# Designing a nanobody against cytochrome c-552

The target is cytochrome c-552 from *Thermus thermophilus*: QADGAKIYAQCAGCHQQNGQGIPGAFPPLAGHVAEILAKEGGREYLILVLLYGLQGQIEVKGMKYNGVMSSFAQLKDEEIAAVLNHIATAWGDAKKVKGFKPFTAEEVKKLRAKKLTPQQVLAERKKLGLK

The starting binder is a nanobody, numbered sequentially along its chain: ELQLVESGGGLVQAGGSLTVSCAASGFTISDYIMGWSRQAPGKERELVAAIVTSGTTGYADTVKGRFTISRDNAKNTLYLQMNSLKPEDTAMYYCAALDPYLPPGKRYGFHYWGQGTQVTVSG

Modelled complex:
């Protein structure tokens, strides 16, 4: 049984335990995950970020970030689902999203075949209408 | 072999200033995300400053306005200038490197870590 909070420790080095990131270098997750999940396709985008990474300029909470986030594809499908469930719930984001359902390993498995580049993941973000 | 060696730690009075440095070998620091993390006794490591490959810097709220990260690419050296130091800044300070194109490292996501330099703020 995967423990999302324990897996999140790898992310906390950059995004911090409180999900606030490092303004200017690493974007916050707290609050932003709710914005992503409110978009149709947002769940899939979050999975793609962990599977394939993310590279390029984004804007989160009015601040620009231009860099690269590494792929976590070495994590098992259930581990990716578990850490996304931790991220969605640890700081209240899931409560802001009507009809939130936990992420599943099957969702991750389906997207693992896409083989996107980090730049293509940025394109998926833009398709959602996010900056 | 990639190596990171910190230096410059020491004892400083509250309100004082200190610069710690990190000499890197085996890689070009501008190709990596570089950071300074600190760990006080009984606490988790906290990333306090980072400089990404583009040169953009970022700071944790706890140090913003007081700490400055910089790099000297000619010397392949990372710096952390710490001003207005407080007793709560007392910690072992670690230099860290992350190659964003590799799977994340198991130690807080960073791939390479120095052994640290102690900063003690009395006051």
């Amino acid at each position: 049984q995967a423990d999302g909070a324990k897996i999140y420790a790898q992310c906390a080095g950059c995004h911090q335990q409180n999900g606030q990131g490092i303004p200017g270098a690493f974007p916050p997750l707290a609050g932003h995950v709710a914005e992503i999940l409110a978009k149709e396709g947002g769940r899939e985008y979050l999975i793609l970020v962990l599977l394939y990474g993310l590279q390029g300029q984004i804007e989160v909470k009015g601040m620009k970030y231009n860099g690269v986030m590494s792929s976590f594809a070495q994590l098992k499908d259930e581990e990716i689902a578990a850490v996304l469930n931790h991220i969605a719930t640890a700081w209240g984001d899931a409560k802001k999203v009507k009809g939130f359902k936990p992420f599943t390993a099957e969702e991750v498995k389906k997207l693992r075949a896409k083989k996107l580049t980090p730049q293509q993941v940025l394109a998926e973000r833009k398709k959602l209408g996010l900056k | 072999e990639l190596q990171l060696v910190e230096s410059g730690g020491g004892l400083v009075q509250a309100g004082g200033s200190l610069t710690v440095s990190c000499a890197a070998s085996g890689f070009t620091i501008s190709d990596y995300i570089m950071g300074w993390s600190r760990q006080a006794p009984g606490k988790e490591r906290e990333l306090v400053a980072a400089i990404v490959t583009s040169g953009t810097t970022g700071y944790a709220d706890t140090v913003k306005g007081r700490f400055t990260i910089s790099r000297d690419n000619a010397k392949n050296t990372l710096y952390l200038q710490m001003n207005s130091l407080k007793p709560e800044d007392t910690a072992m300070y670690y230099c860290a490197a992350l190659d964003p194109y590799l799977p994340p490292g198991k130690r807080y996501g960073f791939h390479y870590w120095g052994q640290g330099t102690q900063v003690t703020v009395s006051g």

Every structure and binding verdict here comes from a prediction, not a measurement.

## The CDR3 and CDR2 loops

Q: In the binder's CDR3, Pro103 grazes target Ser71 and Gln74, and Gly109 grazes target Gln10. What happens with serine in place of Pro103 and leucine in place of Gly109?

A: Predicted affinity falls below that of the start, which remains the incumbent. The model finds no reliable placement for the variant, so contacts cannot explain the loss.

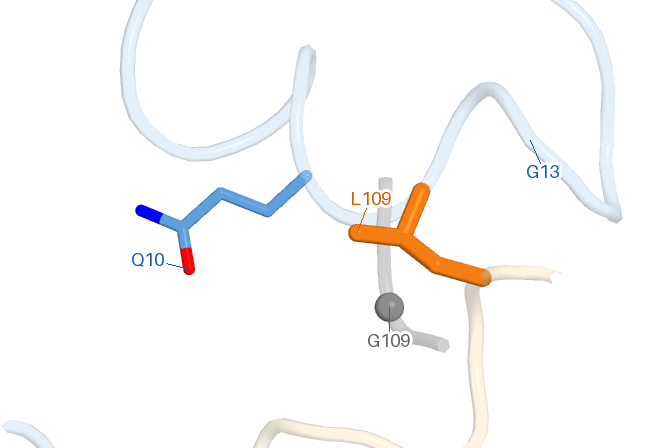
Leucine in place of Gly109, with the old residue gray, the new one orange, and target Gln10 and Gly13 blue. Dashes in these pictures mark polar contacts in a single prediction; the text counts only contacts that most of the models share.

Q: Binder Val52 rests on target Ala25, Tyr101 on target Gln55 and Val68, and Pro104 on target Ser70 and Phe72. What about threonine in place of Val52, lysine in place of Tyr101 and arginine in place of Pro104?

A: The variant underperforms in silico. Thr52 still meets target Ala25, and Arg104 reaches target Tyr52, Ser71 and the Leu116 backbone, but Lys101 has no lasting partner. Losing the aromatic ring may outweigh the new contacts.

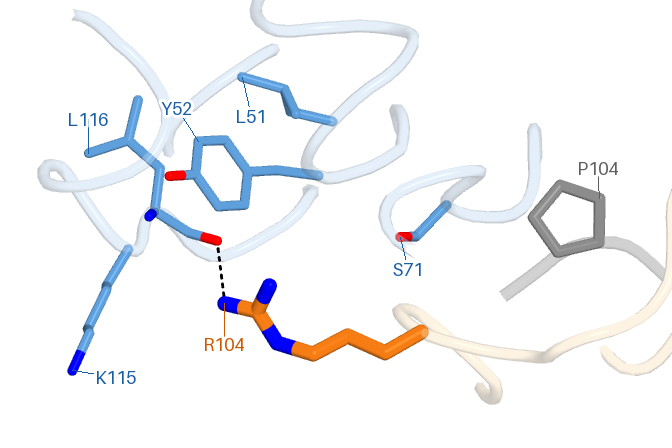
Arginine in place of Pro104 near target Tyr52, Ser71 and Leu116, with the old binder overlaid on the new pose.

Q: Gly58 in CDR2 skims the target loop from Ile22 to Ala25. How does isoleucine in place of Gly58 fare?

A: Predicted affinity decreases sharply, and no dependable complex emerges. There is probably too little room for a branched side chain against this loop.

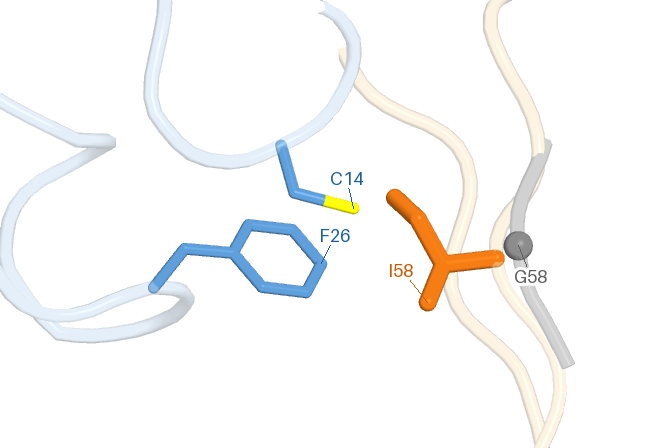
Isoleucine in place of Gly58, binders overlaid, with target Cys14 and Phe26.

## CDR3 along target Ser70

Q: Binder Leu102 makes a backbone hydrogen bond to target Ser70. What does lysine in place of Leu102 do?

A: Predicted affinity rises, and this variant becomes the incumbent. The same bond persists, leaving the gain unexplained by contacts; lysine may simply suit a partly exposed position.

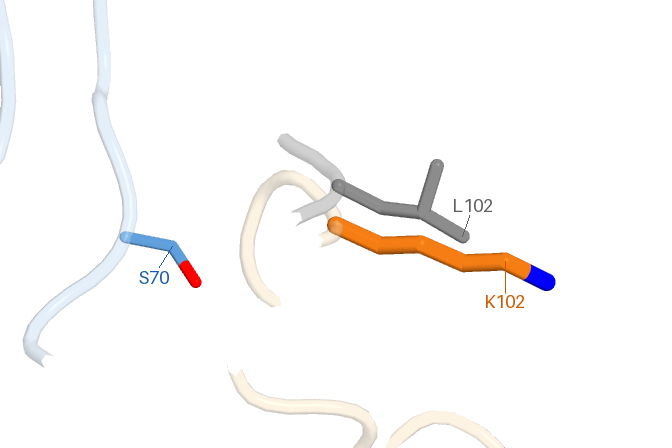
Lysine in place of Leu102, beside target Ser70.

Q: Binder Pro103 now brushes target Ser70, Ser71 and Gln74. What follows from serine in place of Pro103 alone?

A: Predicted affinity is essentially unchanged, and the incumbent stays. Serine keeps the same light contacts, which suggests that Leu109 is the trouble in the first variant.

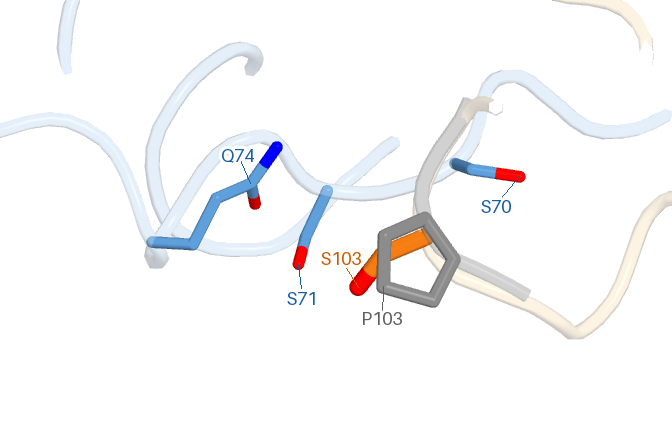
Serine in place of Pro103, with target Ser70, Ser71 and Gln74.

Q: Binder Pro100 lies against target Val68 and bonds through its backbone to target Ser70, while Gly109 grazes target Gln10. What about histidine in place of Pro100 and leucine in place of Gly109?

A: The variant is far less likely to bind, by the model, and its placement is uncertain. Both Leu109 variants share that uncertainty, suggesting crowding, though losing a rigid proline may add to the cost.

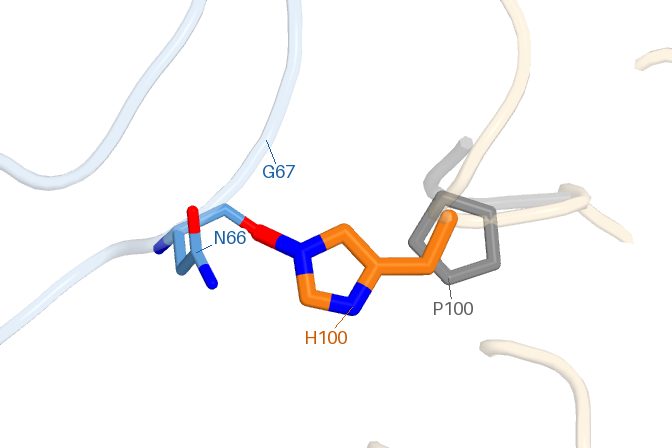
Histidine in place of Pro100, binders overlaid, with target Asn66 and Gly67.

Q: Binder Pro104 rests on target Ser70 and Phe72, while Lys106 and Gly109 skim target Gln10. What comes of threonine in place of both Pro104 and Gly109, with glutamine in place of Lys106?

A: The combination is expected to hurt. Thr104 hydrogen-bonds to target Ser70, Thr109 meets target Cys14, and Gln106 stays peripheral. However, binder Ile33 leaves target Phe26, and Pro100 leaves target Val68 and Ser70, so the new contacts may displace more useful ones.

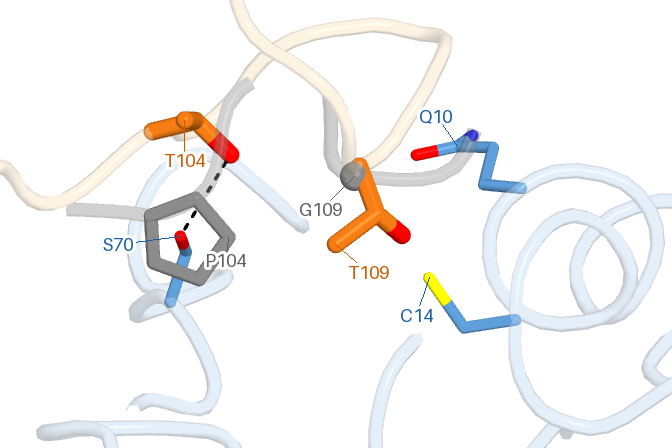
Threonine in place of Pro104 and Gly109, binders overlaid, with target Gln10, Cys14 and Ser70.

## Around target Gly24, Ala25 and Phe26

Q: Binder Ala50 lightly touches target Ala25 and Phe26, Val52 sits on target Ala25, and Pro100 engages target Val68 and Ser70. What about methionine in place of Ala50, phenylalanine in place of Val52 and tryptophan in place of Pro100?

A: Predicted affinity falls steeply, with no trustworthy pose. All three substitutions add bulk and plausibly overfill the interface, but none can be singled out.

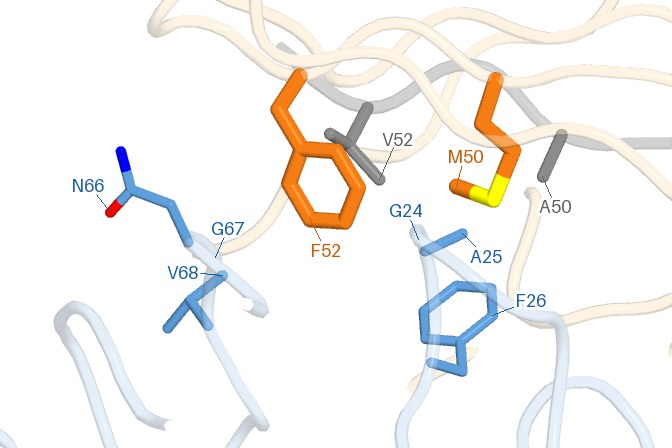
Phenylalanine in place of Val52 and methionine in place of Ala50, with target Ala25, Phe26 and Val68.

Q: Binder Ser30, in CDR1, and Gly105 have no stable target partner, and Thr56 grazes target Gly24. What happens with isoleucine in place of Ser30 and serine in place of both Thr56 and Gly105?

A: Predicted affinity increases greatly, and all three substitutions enter the incumbent. Ile30 has no steady contact, Ser56 still grazes target Gly24, and Ser105 brushes target Gln10. That glutamine also gains a backbone hydrogen bond from binder Pro104 and contact with binder Lys106. Meanwhile, binder Leu47 loses its bond to target Gln16, and Pro100 and Pro104 loosen from target Ser70. CDR3 may be settling toward Gln10, though the responsible substitution is unknown.

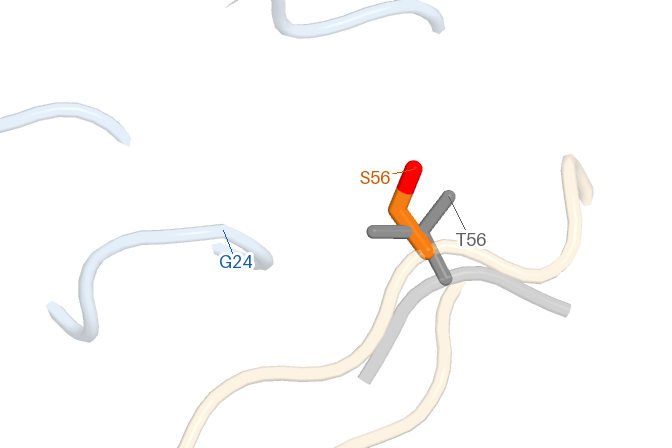
Serine in place of Thr56, beside target Gly24.

Q: Binder Thr57 and Tyr59 skim the target loop around Pro23, while Pro104 engages target Gln10 and Phe72. What about isoleucine in place of Thr57, valine in place of Tyr59 and serine in place of Pro104?

A: This variant underperforms badly in silico. Ile57 and Val59 keep their light contacts. Ser104 stays on target Phe72 but trades the Gln10 bond for bonds to target Ser71 and Gln74. Proline's hold on the loop's shape may matter more than added bonds.

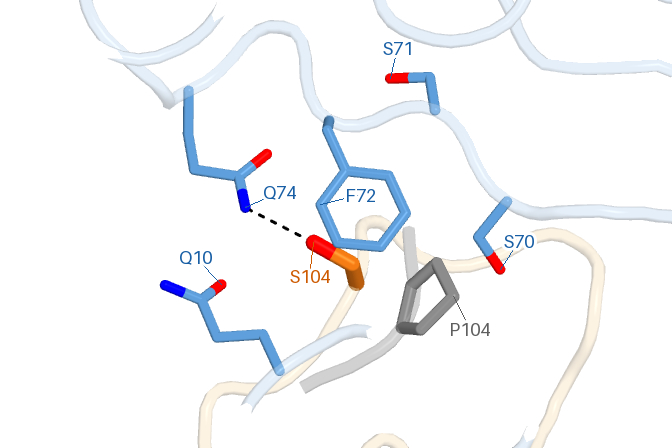
Serine in place of Pro104, binders overlaid, with target Gln10, Ser71, Phe72 and Gln74.

Q: Gly55 in CDR2 makes no persistent contact with the target. What does aspartate in place of Gly55 do?

A: Predicted affinity rises slightly, making this the incumbent. Asp55 finds no partner either, but neighbouring Ser54 now lies against target Asn66, suggesting an indirect effect on the loop.

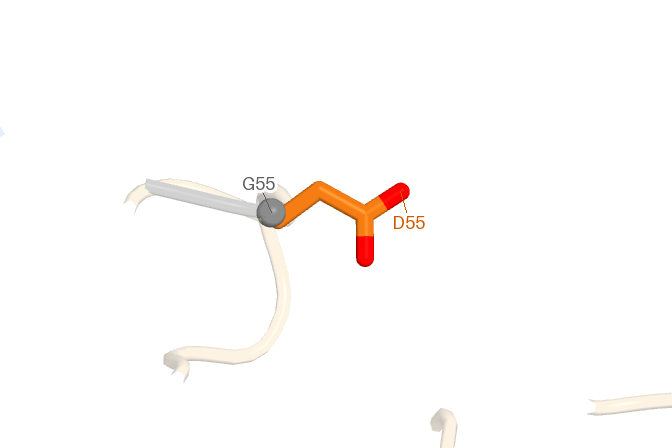
Aspartate in place of Gly55, with no target residue near enough to draw.

Q: Binder Ser54 touches target Asn66 and bonds to its backbone, Gly58 skims target Ile22 through Ala25, and Pro104 engages target Gln10 and Phe72. What about leucine in place of Ser54, tryptophan in place of Gly58 and isoleucine in place of Pro104?

A: By the model, binding becomes much less likely, and the pose is unresolved. As with isoleucine, bulk at position 58 may be enough to explain this.

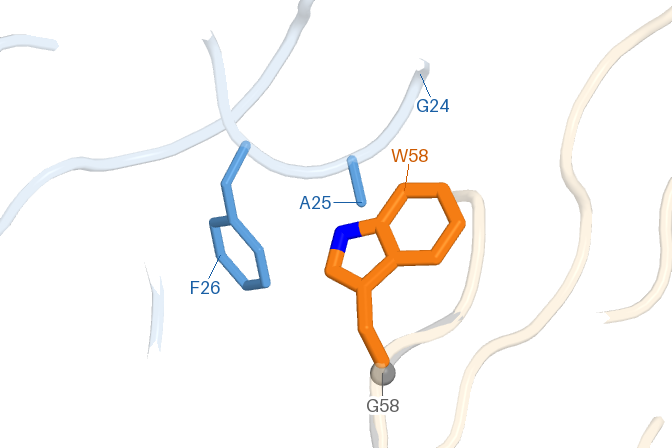
Tryptophan in place of Gly58, binders overlaid, with target Gly24, Ala25 and Phe26.

## Binder Tyr101, Ala50 and their neighbours

Q: Binder Ser54 holds target Asn66, while Tyr101 hydrogen-bonds to target Gln55 and rests on target Val68. What comes of glutamate in place of Ser54 and lysine in place of Tyr101?

A: Predicted affinity decreases. Glu54 loses contact, although binder Thr53 takes over at target Asn66, and Lys101 only grazes target Ser70. The unreplaced tyrosine contacts are the likelier cost.

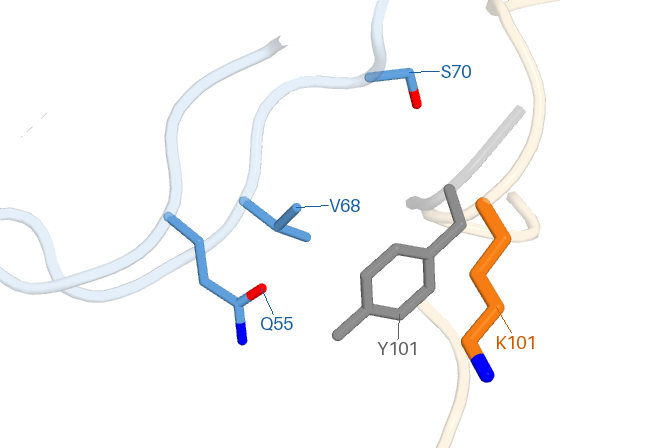
Lysine in place of Tyr101, with target Gln55, Val68 and Ser70.

Q: Binder Ala50 now sits against target Phe26, Pro104 engages target Gln10 and Phe72, and Lys106 lies along target Gln10. What about phenylalanine in place of Ala50, threonine in place of Pro104 and serine in place of Lys106?

A: Together they are expected to hurt severely. No reliable pose appears. A ring at position 50 may collide with target Phe26, while the other substitutions may unsettle CDR3.

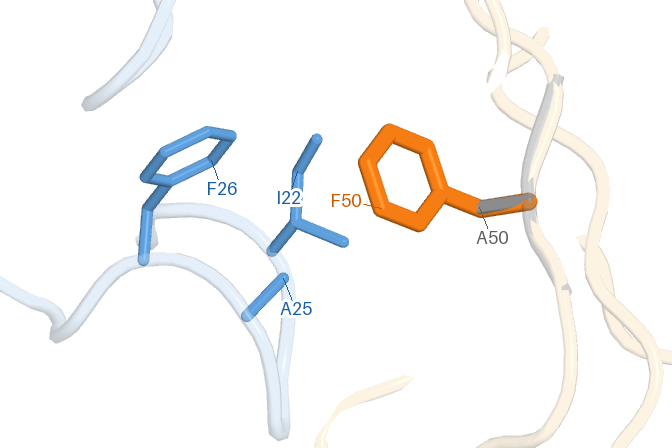
Phenylalanine in place of Ala50, binders overlaid, with target Ile22, Ala25 and Phe26.

Q: Binder Tyr101 spans target Gln55 and Val68. How does asparagine in place of Tyr101 fare alone?

A: It underperforms the incumbent in silico. Asn101 merely brushes target Ser70, and elsewhere binder Ser56 loses its bond to target Gly24 and Pro103 leaves target Phe72. Asparagine seems too short to do tyrosine's work.

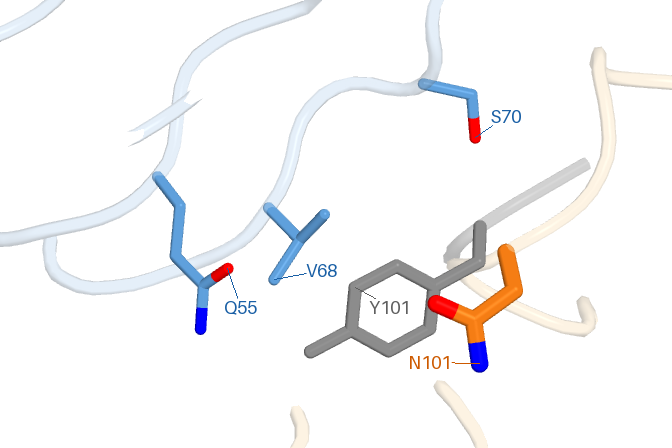
Asparagine in place of Tyr101, with target Gln55, Val68 and Ser70.

Q: Binder Ser56 bonds to the backbone of target Gly24, Tyr101 spans target Gln55 and Val68, and Lys106 meets target Gln10. What about asparagine in place of all three?

A: Predicted affinity holds about level, and the incumbent stays. Asn101 again lacks tyrosine's contacts, Asn106 keeps target Gln10, and Asn56 skims target Gly24 and Lys64 through Asn66. The substitutions at 56 and 106 apparently offset the loss of tyrosine, though the contacts do not show how.

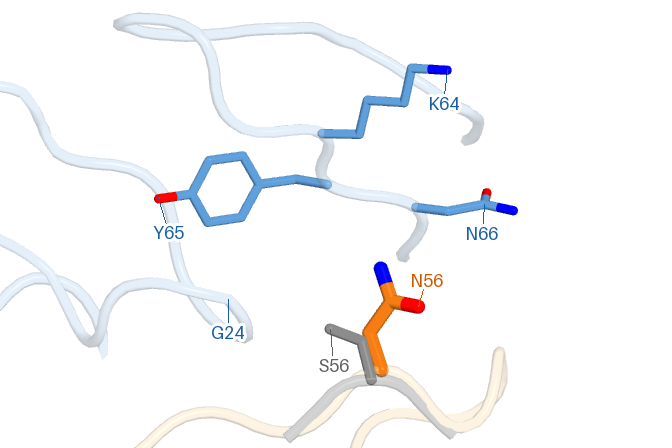
Asparagine in place of Ser56, with target Gly24, Lys64, Tyr65 and Asn66.

Q: Binder Ala50 rests on target Phe26, and Ser56 bonds to target Gly24. What happens with tyrosine in place of Ala50 and threonine in place of Ser56?

A: Predicted affinity falls a long way, and the model cannot place the binder reliably. The starting design accommodates Thr56, so bulk at position 50 is the stronger suspect.

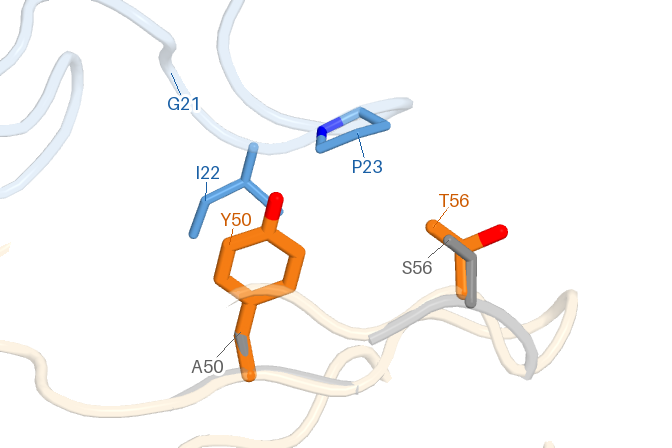
Tyrosine in place of Ala50 and threonine in place of Ser56, binders overlaid, with target Gly21, Ile22 and Pro23.

Q: In CDR3, Leu98 just reaches target Cys14, and Lys102 makes a backbone bond to target Ser70. What about methionine in place of Leu98 and threonine in place of Lys102?

A: The variant narrowly outperforms the incumbent in silico and replaces it. Met98 settles against target Cys14, while Thr102 only grazes target Ser70. Binder Pro100 also loses a backbone bond to that serine, and Pro103 leaves target Phe72. Flexible methionine may fit well enough to cover these losses, but its effect is not isolated.

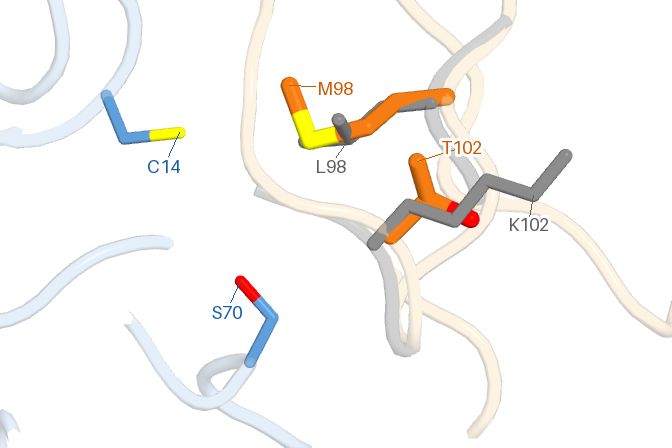
Methionine in place of Leu98 and threonine in place of Lys102, with target Cys14 and Ser70.

## The whole interface

The best design carries Ile30, Asp55, Ser56, Met98, Thr102 and Ser105. Its modelled interface is confident, and its predicted affinity is far above the start's.

Its sequence is: ELQLVESGGGLVQAGGSLTVSCAASGFTIIDYIMGWSRQAPGKERELVAAIVTSDSTGYADTVKGRFTISRDNAKNTLYLQMNSLKPEDTAMYYCAAMDPYTPPSKRYGFHYWGQGTQVTVSG

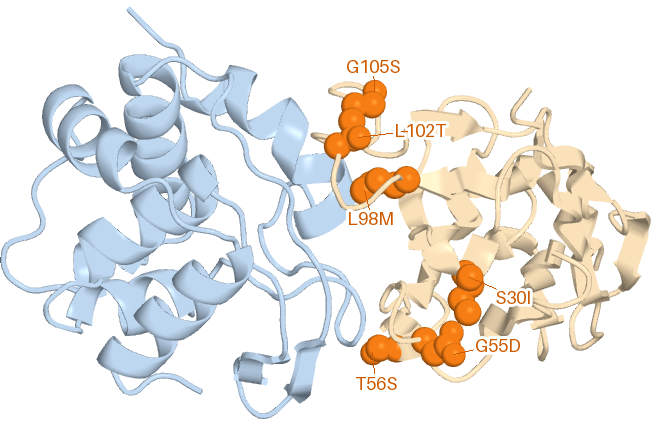
The final complex, with the target pale blue, the binder pale orange, and side chains that differ from the start as orange spheres.

The predictions favor a close, nonpolar fit around target Ile22, Ala25 and Phe26, supplied by binder Ile33, framework Leu47, Ala50 and Val52. Alongside, small polar Ser54 and Ser56 bond to the target backbone at Asn66 and Gly24.

In CDR3, they favor Met98 on target Cys14, Pro100 on target Val68, and tyrosine at 101 spanning target Gln55 and Val68. Binder Pro104 holds target Gln10 and Phe72, with Lys106 also on Gln10. Positions 102 and 103 tolerate polar side chains.

The model argues against bulk at binder position 58 and, on evidence from combined substitutions only, against enlarging Ala50, putting leucine at 109, or replacing Pro100 or Pro104. Additional hydrogen bonds do not reliably raise predicted affinity when existing contacts are lost in exchange.